Translation initiation factor IF-1 is a small bacterial protein that helps ribosomes begin translation. The target here may be one domain of it, and the binder is an antibody Fv, a heavy and a light variable domain.

Target sequence: MSKKDVIELEGTIVEALPNAMFKVELENGHTILGHISGKMRMNYIKILPGDGVTVQISPYDLSRGRIVYRKKN

Starting binder: VH: EVQLVESGGNLVQPGGSLRLSCEVSGFTVSSYAMSWVRQAPGQGLEWLSIIFASGKIKYAESVKDRFTISRPDSKNTLYLQMNSLRAEDTGTYFCARGMKGKVTDLDVWGQGTTVTVSS VL: DIQMTQSPSSLSASVGDRVTITCQASQDILLFLNWYQQKPGKAPKLLIYGASTLHTGVSSKFSGSGSGTHFTLTISSLQPEDIATYYCQQVLKLPTSFGGGTKVEIK

This is the structural model for those sequences.
């Protein structure tokens, strides 16, 4: 069974993009294209520019990540 | 033409202070993340500090509370104020520009300015 | 903090040789790895970012590979202008950190 450890980084939503995608600036300064997790979608979590988020980074494509949490204000 | 030129390196006694300057041409300094990186004589590279385009600042623990990065936008210049200098701060200091969206990927460097901390 | 270990620390090779330099991270850094070239008396120059992406204007004689904790830089045919020290850098986390360097010389 092949599994990769998931690396999570904190980030800030910079911009909402078409097709439920988001531009996210990570704490390491890299900007990635993020999509919300199915769990967040099922719970109707809204994400706005300026929101703090936790992102799971793709081990195969550094330009992409999965948004798994939104921090409360 | 994109260019970074450091200045302000000098001989200073332990405990002293210096201010390094990095004059920027060919781009607006506030549009990019900018870093300071140093290199002790005969040694490797050590990242010291970054100021993001947003103005957010981060420091390496070795220089936190002693060094201050700044970039007053009216001058298109990056600064590093160095206080409480120690012998281990001796080295060549580079300013460097981060790539858009990859702020610690340093794609433009100055030629460096040399700081010597010695009694 | 993430430590980067380069090997060898120095090497000598003949003109035309293929040269391989390695870099190892103290923890998984995915593809968040850069390579720099620093010629004597000069500033570093970005060669490769994202482990394998060639920076604009850099010769295709340089190539990078690896992921996770083990990375390589390859110079396909060593020439006199390639005399330099080469550094890897992890960019997964701040503080970003560099390897100790590999000094490349010609016999």
């Amino acid at each position: 069974m092949s599994k990769k450890d998931v690396i999570e980084l904190e980030g800030t939503i910079v911009e909402a993009l078409p097709n439920a995608m988001f531009k996210v600036e990570l704490e390491n300064g890299h900007t990635i294209l993020g999509h919300i997790s199915g769990k967040m979608r099922m719970n109707y979590i809204k994400i706005l520019p300026g929101d703090g988020v936790t992102v799971q980074i793709s081990p195969y494509d550094l330009s992409r990540g999965r948004i798994v949490y939104r921090k409360k204000n | 033409e994109v260019q970074l030129v450091e200045s302000g390196g000098n001989l200073v006694q332990p405990g002293g202070s210096l201010r390094l300057s990095c004059e920027v041409s060919g781009f607006t300094v506030s549009s990019y993340a900018m870093s300071w990186v140093r290199q002790a004589p005969g040694q490797g590279l050590e990242w010291l500090s970054i100021i993001f385009a947003s103005g957010k600042i981060k420091y390496a623990e070795s220089v936190k509370d002693r060094f201050t990065i700044s970039r007053p936008d009216s001058k298109n210049t990056l600064y590093l104020q160095m206080n409480s200098l120690r012998a281990e701060d001796t080295g060549t200091y580079f300013c460097a520009r981060g790539m858009k969206g990859k702020v610690t990927d340093l794609d433009v460097w100055g030629q460096g300015t040399t700081v010597t901390v010695s009694s | 903090d993430i430590q980067m270990t380069q090997s060898p620390s120095s090497l000598s090779a003949s003109v035309g040789d293929r040269v391989t330099i390695t870099c190892q991270a103290s923890q998984d850094i995915l593809l968040f790895l850069n390579w720099y070239q620093q010629k004597p008396g000069k500033a570093p120059k970005l060669l490769i970012y994202g482990a394998s992406t060639l920076h604009t204007g850099v010769s295709s004689k340089f190539s990078g590979s690896g992921s996770g904790t083990h990375f390589t830089l390859t110079i396909s045919s060593l020439q006199p202008e390639d005399i330099a020290t080469y550094y890897c850098q992890q960019v997964l986390k701040l503080p970003t950190s560099f390897g100790g360097g590999t000094k490349v010389e010609i016999k």

The site is mostly strand: Ile7, Leu9, Thr12, Glu25, Leu26, Gly29, His30, Thr31 and Ile57. Asp5 lies in a helix, while Glu27, Asn28, Pro59 and Leu62 lie in loops. Greasy side chains thus sit beside acids and exposed backbone. Antibody residues carry H: or L: for heavy or light chain and are numbered straight along each chain; unprefixed residues belong to the target. No laboratory measurement of binding supports what follows: structures and outcomes alike are computed.

Each design alters the incumbent, the best design so far.

**Design 1: L:30 and L:92**

Q: What follows from two light-chain swaps, L:leucine 30 to alanine in CDR-L1 and L:leucine 92 to arginine in CDR-L3?

A: Predicted affinity is essentially unchanged, and the incumbent stays. L:Leu30 packs against Ile7, Ile57, Pro59 and Leu62; the smaller alanine keeps only Ile7. L:Leu92 gives a backbone hydrogen bond to Asn28, which arginine trades for contact with Leu9. H:Phe52 newly meets Gly29, which may offset part of the loss.

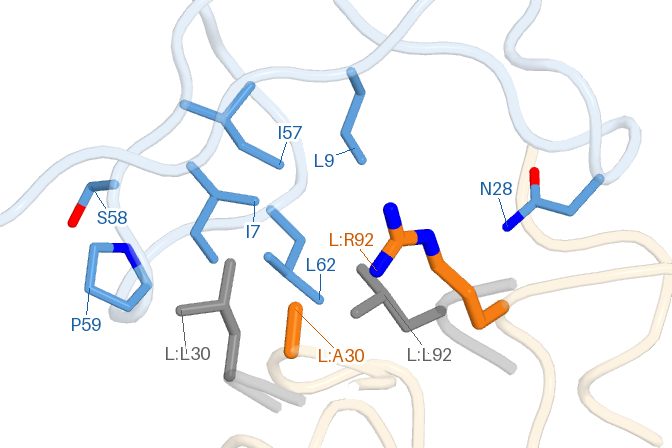
L:leucine 30 to alanine and L:leucine 92 to arginine near Ile7, Leu9, Asn28 and Leu62, with old side chains gray, new ones orange and target residues blue. Each close-up shows one of several predicted models, with close polar atoms joined by dashes; the discussion ignores those that don't recur across predictions.

**Design 2: H:102, H:105 and L:92**

Q: How does the incumbent respond to H:lysine 102 to threonine and H:aspartate 105 to asparagine, both in CDR-H3, with L:leucine 92 to methionine?

A: It is inferior by the score, so none of the swaps is kept. H:Thr102 still packs on His30, as the lysine does, and H:Asn105 only grazes it, like the aspartate. L:Met92 keeps the backbone bond to Asn28 and adds Leu9. H:Thr104 even gains hydrogen bonds to His30. The contacts do not explain the drop.

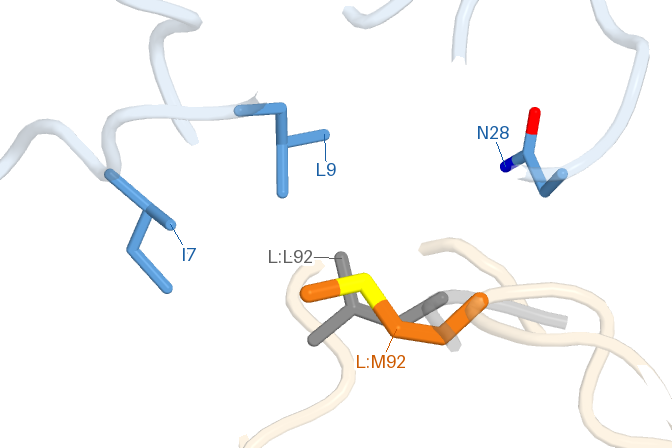
L:leucine 92 to methionine beside Ile7, Leu9 and Asn28.

**Design 3: H:103, L:30 and L:32**

Q: What if H:valine 103 in CDR-H3 goes to threonine, while in CDR-L1 L:leucine 30 goes to tyrosine and L:phenylalanine 32 to tryptophan?

A: Predicted binding is reduced; the incumbent stands. H:Val103 packs on Gly29, and threonine does too, adding a side-chain hydrogen bond to that residue's backbone. H:Phe52 also reaches Gly29. But L:Tyr30 retains only Ile7 and Pro59 of the leucine's four contacts, and L:Trp32 keeps His30 and Leu62 while losing Ile57. Losing greasy contact with Ile57 from both positions may be the cost.

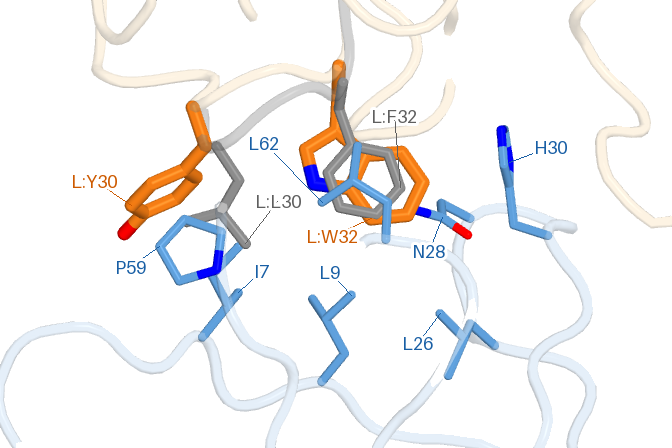
L:phenylalanine 32 to tryptophan and L:leucine 30 to tyrosine around Ile7, His30, Pro59 and Leu62.

**Design 4: H:102 and H:103**

Q: Within CDR-H3 alone, what do H:lysine 102 to glutamate and H:valine 103 to threonine do together?

A: Predicted affinity decreases, and neither swap is carried forward. H:Glu102 reverses the lysine's charge yet still packs on His30. H:Thr103 again stays against Gly29 and bonds to its backbone, and H:Phe52 joins it there. No contact is lost, so the reason is uncertain; perhaps polar threonine suits this spot less well than greasy valine.

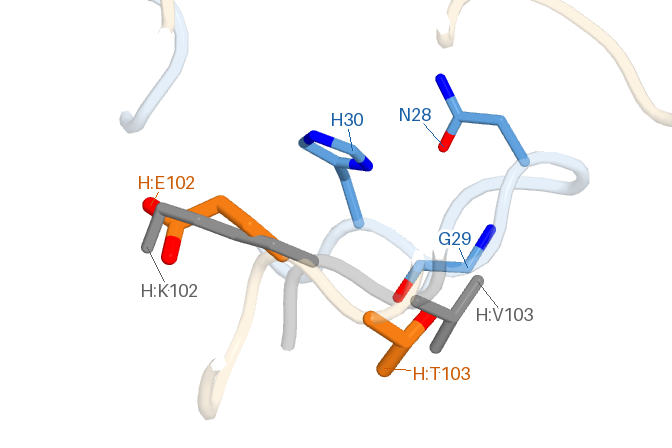
H:valine 103 to threonine and H:lysine 102 to glutamate near Asn28, Gly29 and His30.

**Design 5: H:105, L:30 and L:31**

Q: What becomes of the design with H:aspartate 105 to glycine in CDR-H3, plus L:leucine 30 to threonine and L:leucine 31 to tyrosine in CDR-L1?

A: Predicted affinity is far lower, and the incumbent remains. Before the swaps, H:Asp105 grazes His30, L:Leu30 covers Ile7, Ile57, Pro59 and Leu62, and L:Leu31 packs on Leu62. The model does not place the variant reliably, so its new contacts cannot be read. Smaller, more polar threonine may fit this greasy patch poorly.

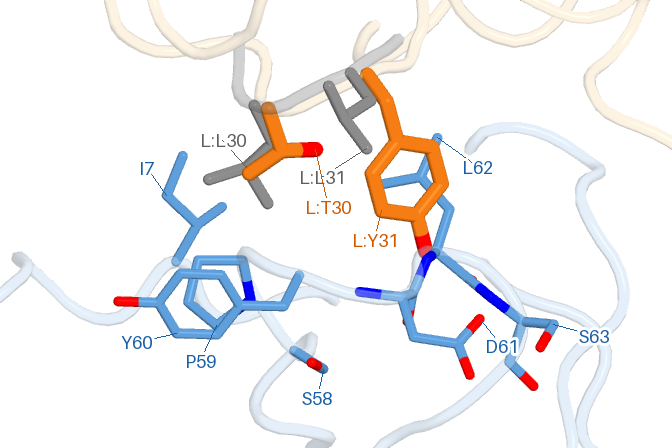
L:leucine 31 to tyrosine and L:leucine 30 to threonine, laid onto the earlier design's pose, near Ile7, Pro59, Tyr60 and Leu62.

**Design 6: L:31 and L:32**

Q: Two neighbors in CDR-L1 change: L:leucine 31 to phenylalanine and L:phenylalanine 32 to tyrosine. What is the result?

A: This design is inferior by the score, by a wide margin, and both swaps are dropped. In the incumbent, L:Leu31 packs on Leu62, and L:Phe32 touches His30, Ile57 and Leu62. Again the variant's placement is too uncertain to compare contacts. Tyrosine's added hydroxyl may sit badly among greasy neighbors, though either swap could be responsible.

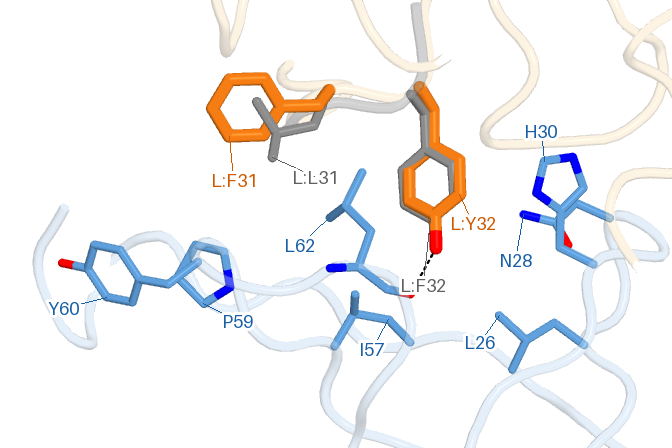
L:phenylalanine 32 to tyrosine and L:leucine 31 to phenylalanine around His30, Ile57, Pro59 and Leu62.

**Design 7: H:105, L:28 and L:91**

Q: Now H:aspartate 105 goes to leucine in CDR-H3, L:aspartate 28 to glutamate in CDR-L1 and L:valine 91 to threonine in CDR-L3. Where does that lead?

A: Predicted affinity increases, and all three swaps enter the incumbent. H:Leu105 grazes His30 just as the aspartate did. L:Glu28 keeps the acid's charge and its contact with Ile7. L:Thr91 holds the backbone bond to Asn28 but gives up packing on His30. H:Phe52 gains Gly29, and H:Thr104 a hydrogen bond to His30; these additions may help, though no single swap can claim the gain.

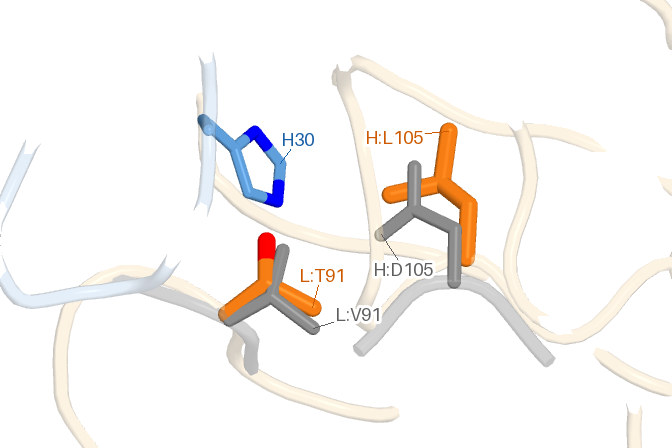
L:valine 91 to threonine and H:aspartate 105 to leucine beside His30.

**Design 8: H:101 and L:31**

Q: What do larger side chains do at two positions, H:glycine 101 to lysine in CDR-H3 and L:leucine 31 to tyrosine in CDR-L1?

A: Predicted binding is greatly reduced, and the incumbent is kept. H:Lys101 preserves the glycine's backbone pairing with Thr31. L:Tyr31 stays on Leu62, adds Pro59 and forms side-chain hydrogen bonds to the backbone of Pro59, Tyr60 and Asp61. H:Thr104 gains a backbone bond to His30, while L:Phe32 loses its packing there. On balance, contacts grow, so they do not explain the result.

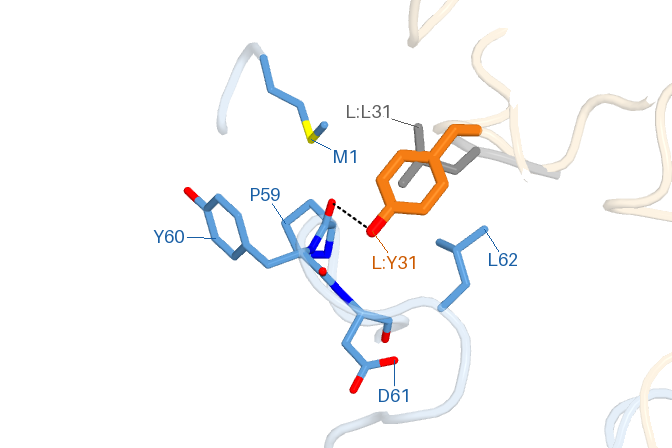
L:leucine 31 to tyrosine near Pro59, Tyr60, Asp61 and Leu62.

**Design 9: H:103 and L:91**

Q: How does the complex fare with H:valine 103 to asparagine in CDR-H3 and L:threonine 91 to tyrosine in CDR-L3?

A: Predicted affinity is much lower; neither swap survives. H:Asn103 still packs on Gly29, as valine does. L:Thr91 supplies a backbone bond to Asn28, but L:Tyr91 loses it and merely grazes Asn28, His30 and Leu62. H:Thr104 also loses its bond to His30. Tyrosine's bulk may disturb the close backbone approach.

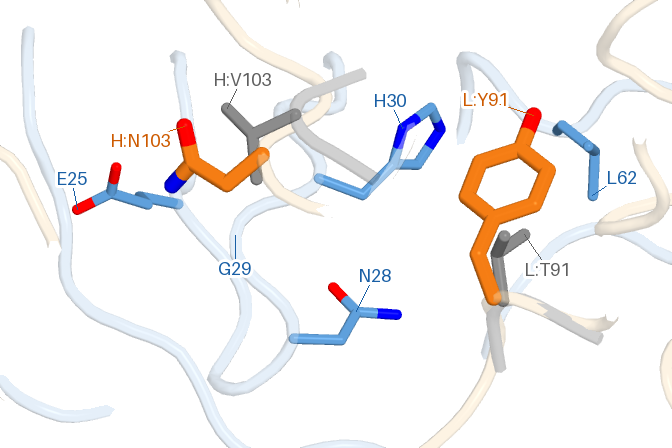
H:valine 103 to asparagine and L:threonine 91 to tyrosine around Asn28, Gly29, His30 and Leu62.

**Design 10: H:33 and H:101**

Q: What changes when H:alanine 33 in CDR-H1 goes to glycine and H:glycine 101 in CDR-H3 to aspartate?

A: The design is superior by the score, and both swaps are carried forward. Position H:33 has no steady target contact before or after. H:Asp101 keeps the backbone pairing with Thr31 and now packs on it as well. Elsewhere, H:Lys56 gains a salt bridge with Glu25. That pairing of opposite charges may contribute, but the swaps are not separated.

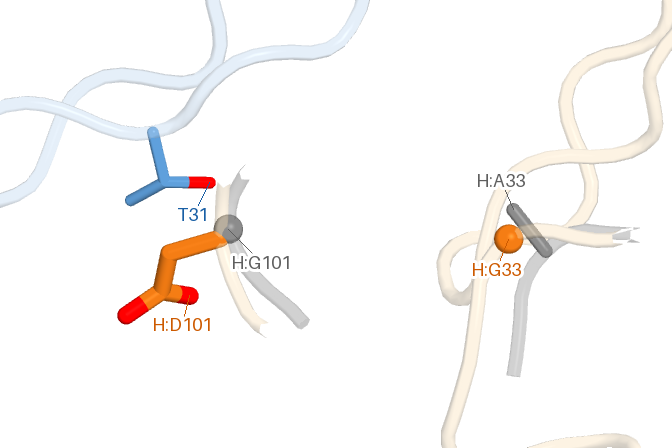
H:glycine 101 to aspartate and H:alanine 33 to glycine, with Thr31.

**Design 11: H:105 and L:93**

Q: What if H:leucine 105 in CDR-H3 goes to methionine and L:lysine 93 in CDR-L3 to leucine?

A: Predicted binding is improved, and both swaps join the incumbent. H:Leu105 only grazes His30, whereas H:Met105 packs on it. L:Lys93 grazes Asn28; L:Leu93 does so too, and brushes Leu9. In exchange, H:Lys102 no longer packs on His30, and L:Leu30 loses Leu62. Methionine's long, greasy side chain may cover His30 better.

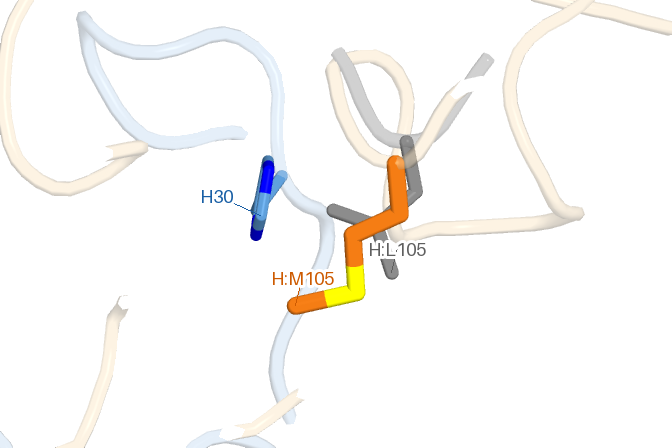
H:leucine 105 to methionine against His30.

**Design 12: H:52 and H:102**

Q: What do H:phenylalanine 52 to histidine in CDR-H2 and H:lysine 102 to proline in CDR-H3 bring?

A: Predicted affinity decreases, so the incumbent holds. H:Phe52 packs on Glu25 and Gly29; H:His52 instead packs on Asn28 and bonds through its side chain to the backbone of Glu27. H:Pro102 grazes His30 as the lysine does. L:Leu94 gains Glu27, but H:Lys56 loses its salt bridge with Glu25, and H:Asp101 loses both contacts with Thr31. Those losses plausibly outweigh the gains.

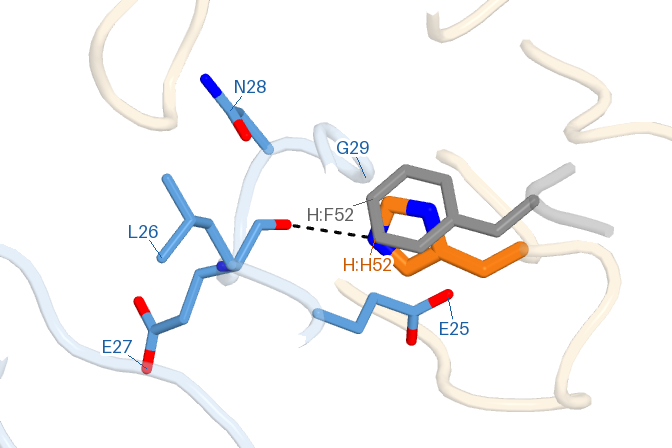
H:phenylalanine 52 to histidine near Glu25, Glu27, Asn28 and Gly29.

**Design 13: H:101 and L:31**

Q: Are H:aspartate 101 to serine in CDR-H3 and L:leucine 31 to isoleucine in CDR-L1 interchangeable with what they replace?

A: By prediction they are not: the pair is inferior by the score and is set aside. H:Ser101 keeps the backbone pairing with Thr31 but not the aspartate's packing on it. L:Ile31 stays on Leu62 and adds Tyr60. H:Met105 loses His30. Serine's smaller side chain may account for the lost packing at Thr31.

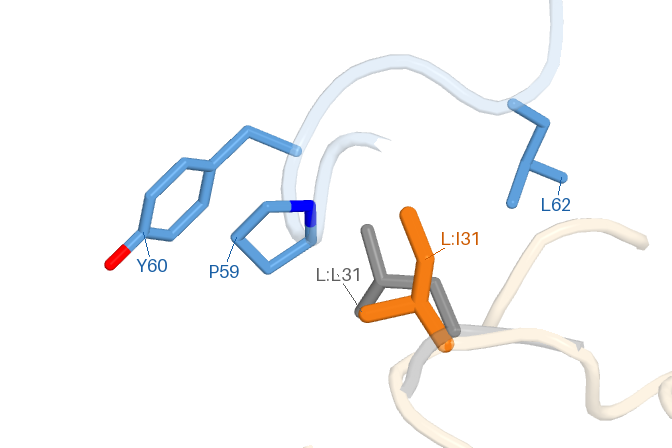
L:leucine 31 to isoleucine beside Pro59, Tyr60 and Leu62.

**Design 14: H:102, L:28 and L:92**

Q: What is the effect of H:lysine 102 to leucine in CDR-H3, L:glutamate 28 to tryptophan in CDR-L1 and L:leucine 92 to valine in CDR-L3?

A: Predicted affinity stays about level, and the incumbent is retained. H:Leu102 packs on His30, which the lysine only grazes. L:Trp28 remains on Ile7, like the glutamate. L:Val92 keeps Ile7 and the backbone bond to Asn28 but loses Leu9, as might be expected of a shorter side chain. L:Leu30 regains Leu62, so gains and losses roughly balance.

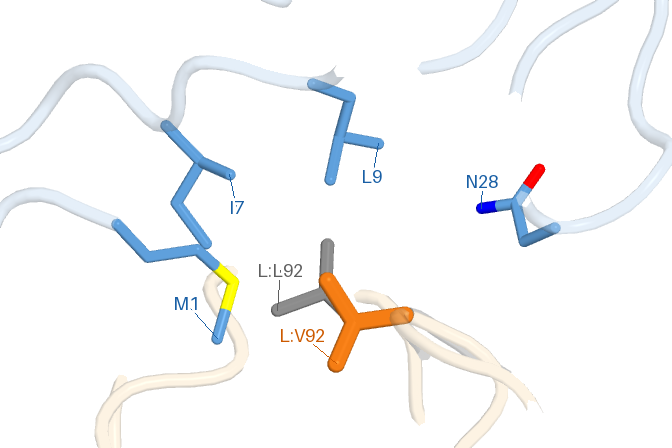
L:leucine 92 to valine near Ile7, Leu9 and Asn28.

**Design 15: H:54 and L:94**

Q: How do H:serine 54 to glutamine in CDR-H2 and L:leucine 94 to asparagine in CDR-L3 work out?

A: Predicted affinity is lower, and neither swap is adopted. H:Ser54 hydrogen-bonds to Glu25; H:Gln54 barely reaches it. L:Leu94 packs on Asn28, while L:Asn94 bonds through its side chain to the backbone of Glu27. H:Lys56 loses both its hydrogen bond to Thr12 and its salt bridge with Glu25. The weakened polar grip on Glu25 may matter most.

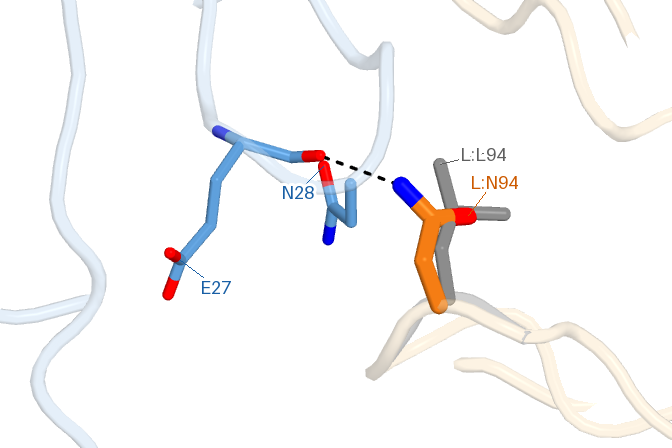
L:leucine 94 to asparagine beside Glu27 and Asn28.

**Design 16: L:31, L:91 and L:92**

Q: What do three modest light-chain swaps do: L:leucine 31 to valine in CDR-L1, with L:threonine 91 to asparagine and L:leucine 92 to isoleucine in CDR-L3?

A: Predicted binding is sharply reduced, and the incumbent stands. L:Val31 still packs on Leu62, and L:Asn91 keeps the backbone bond to Asn28. L:Ile92 keeps that bond and Ile7 but loses Leu9, while H:Lys102 gains His30. So small a contact change does not explain so large a drop.

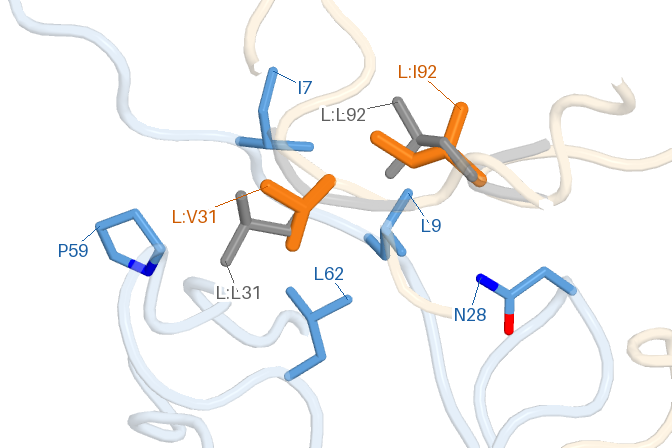
L:leucine 92 to isoleucine and L:leucine 31 to valine around Ile7, Leu9, Asn28 and Leu62.

**What the target wants**

The overall best is the design from the eleventh round, with predicted affinity far higher than the start's.

Final binder: VH: EVQLVESGGNLVQPGGSLRLSCEVSGFTVSSYGMSWVRQAPGQGLEWLSIIFASGKIKYAESVKDRFTISRPDSKNTLYLQMNSLRAEDTGTYFCARGMKDKVTMLDVWGQGTTVTVSS VL: DIQMTQSPSSLSASVGDRVTITCQASQEILLFLNWYQQKPGKAPKLLIYGASTLHTGVSSKFSGSGSGTHFTLTISSLQPEDIATYYCQQTLLLPTSFGGGTKVEIK

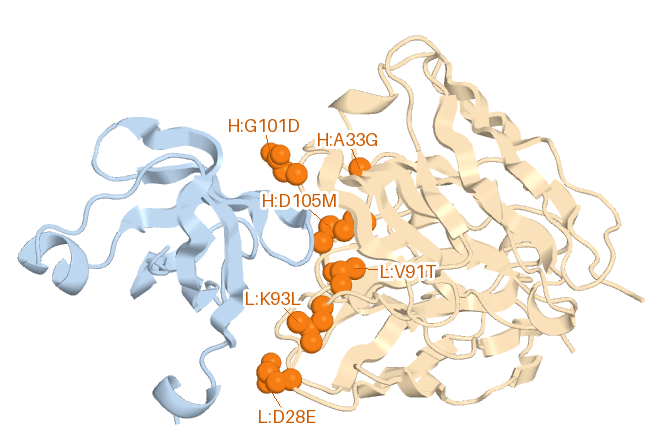
The whole final complex, target pale blue and binder pale orange, with side chains that differ from the start shown as orange spheres.

The predictions favor a greasy light-chain patch: L:Leu30, L:Leu31 and L:Phe32 over Ile7, Ile57, Pro59 and Leu62. Every replacement tried at L:31 or L:32 accompanies a decline, though always alongside other swaps. L:30 is less clear, since alanine there came with no net change.

At Asn28, the backbone bonds from L:91 and L:92 recur. Threonine is favored at L:91 over the tyrosine and asparagine tried. L:92 tolerates some variation, but its partners blur the lesson.

On the heavy chain, the best design has H:Phe52 on Glu25 and Gly29, H:Ser54 and H:Lys56 on Glu25, H:Asp101 at Thr31, H:Val103 on Gly29 and H:Met105 on His30. The predictions favor a small polar group and a positive charge facing Glu25, a greasy side chain at H:103, and leucine or, better, methionine at H:105.

What to avoid, with the same caution about combined swaps, is polar replacement at H:103, lysine at H:101, and changes that cost H:Lys56 its salt bridge. Contact counting alone is a poor guide: some designs keep or gain contacts and still fall in predicted affinity.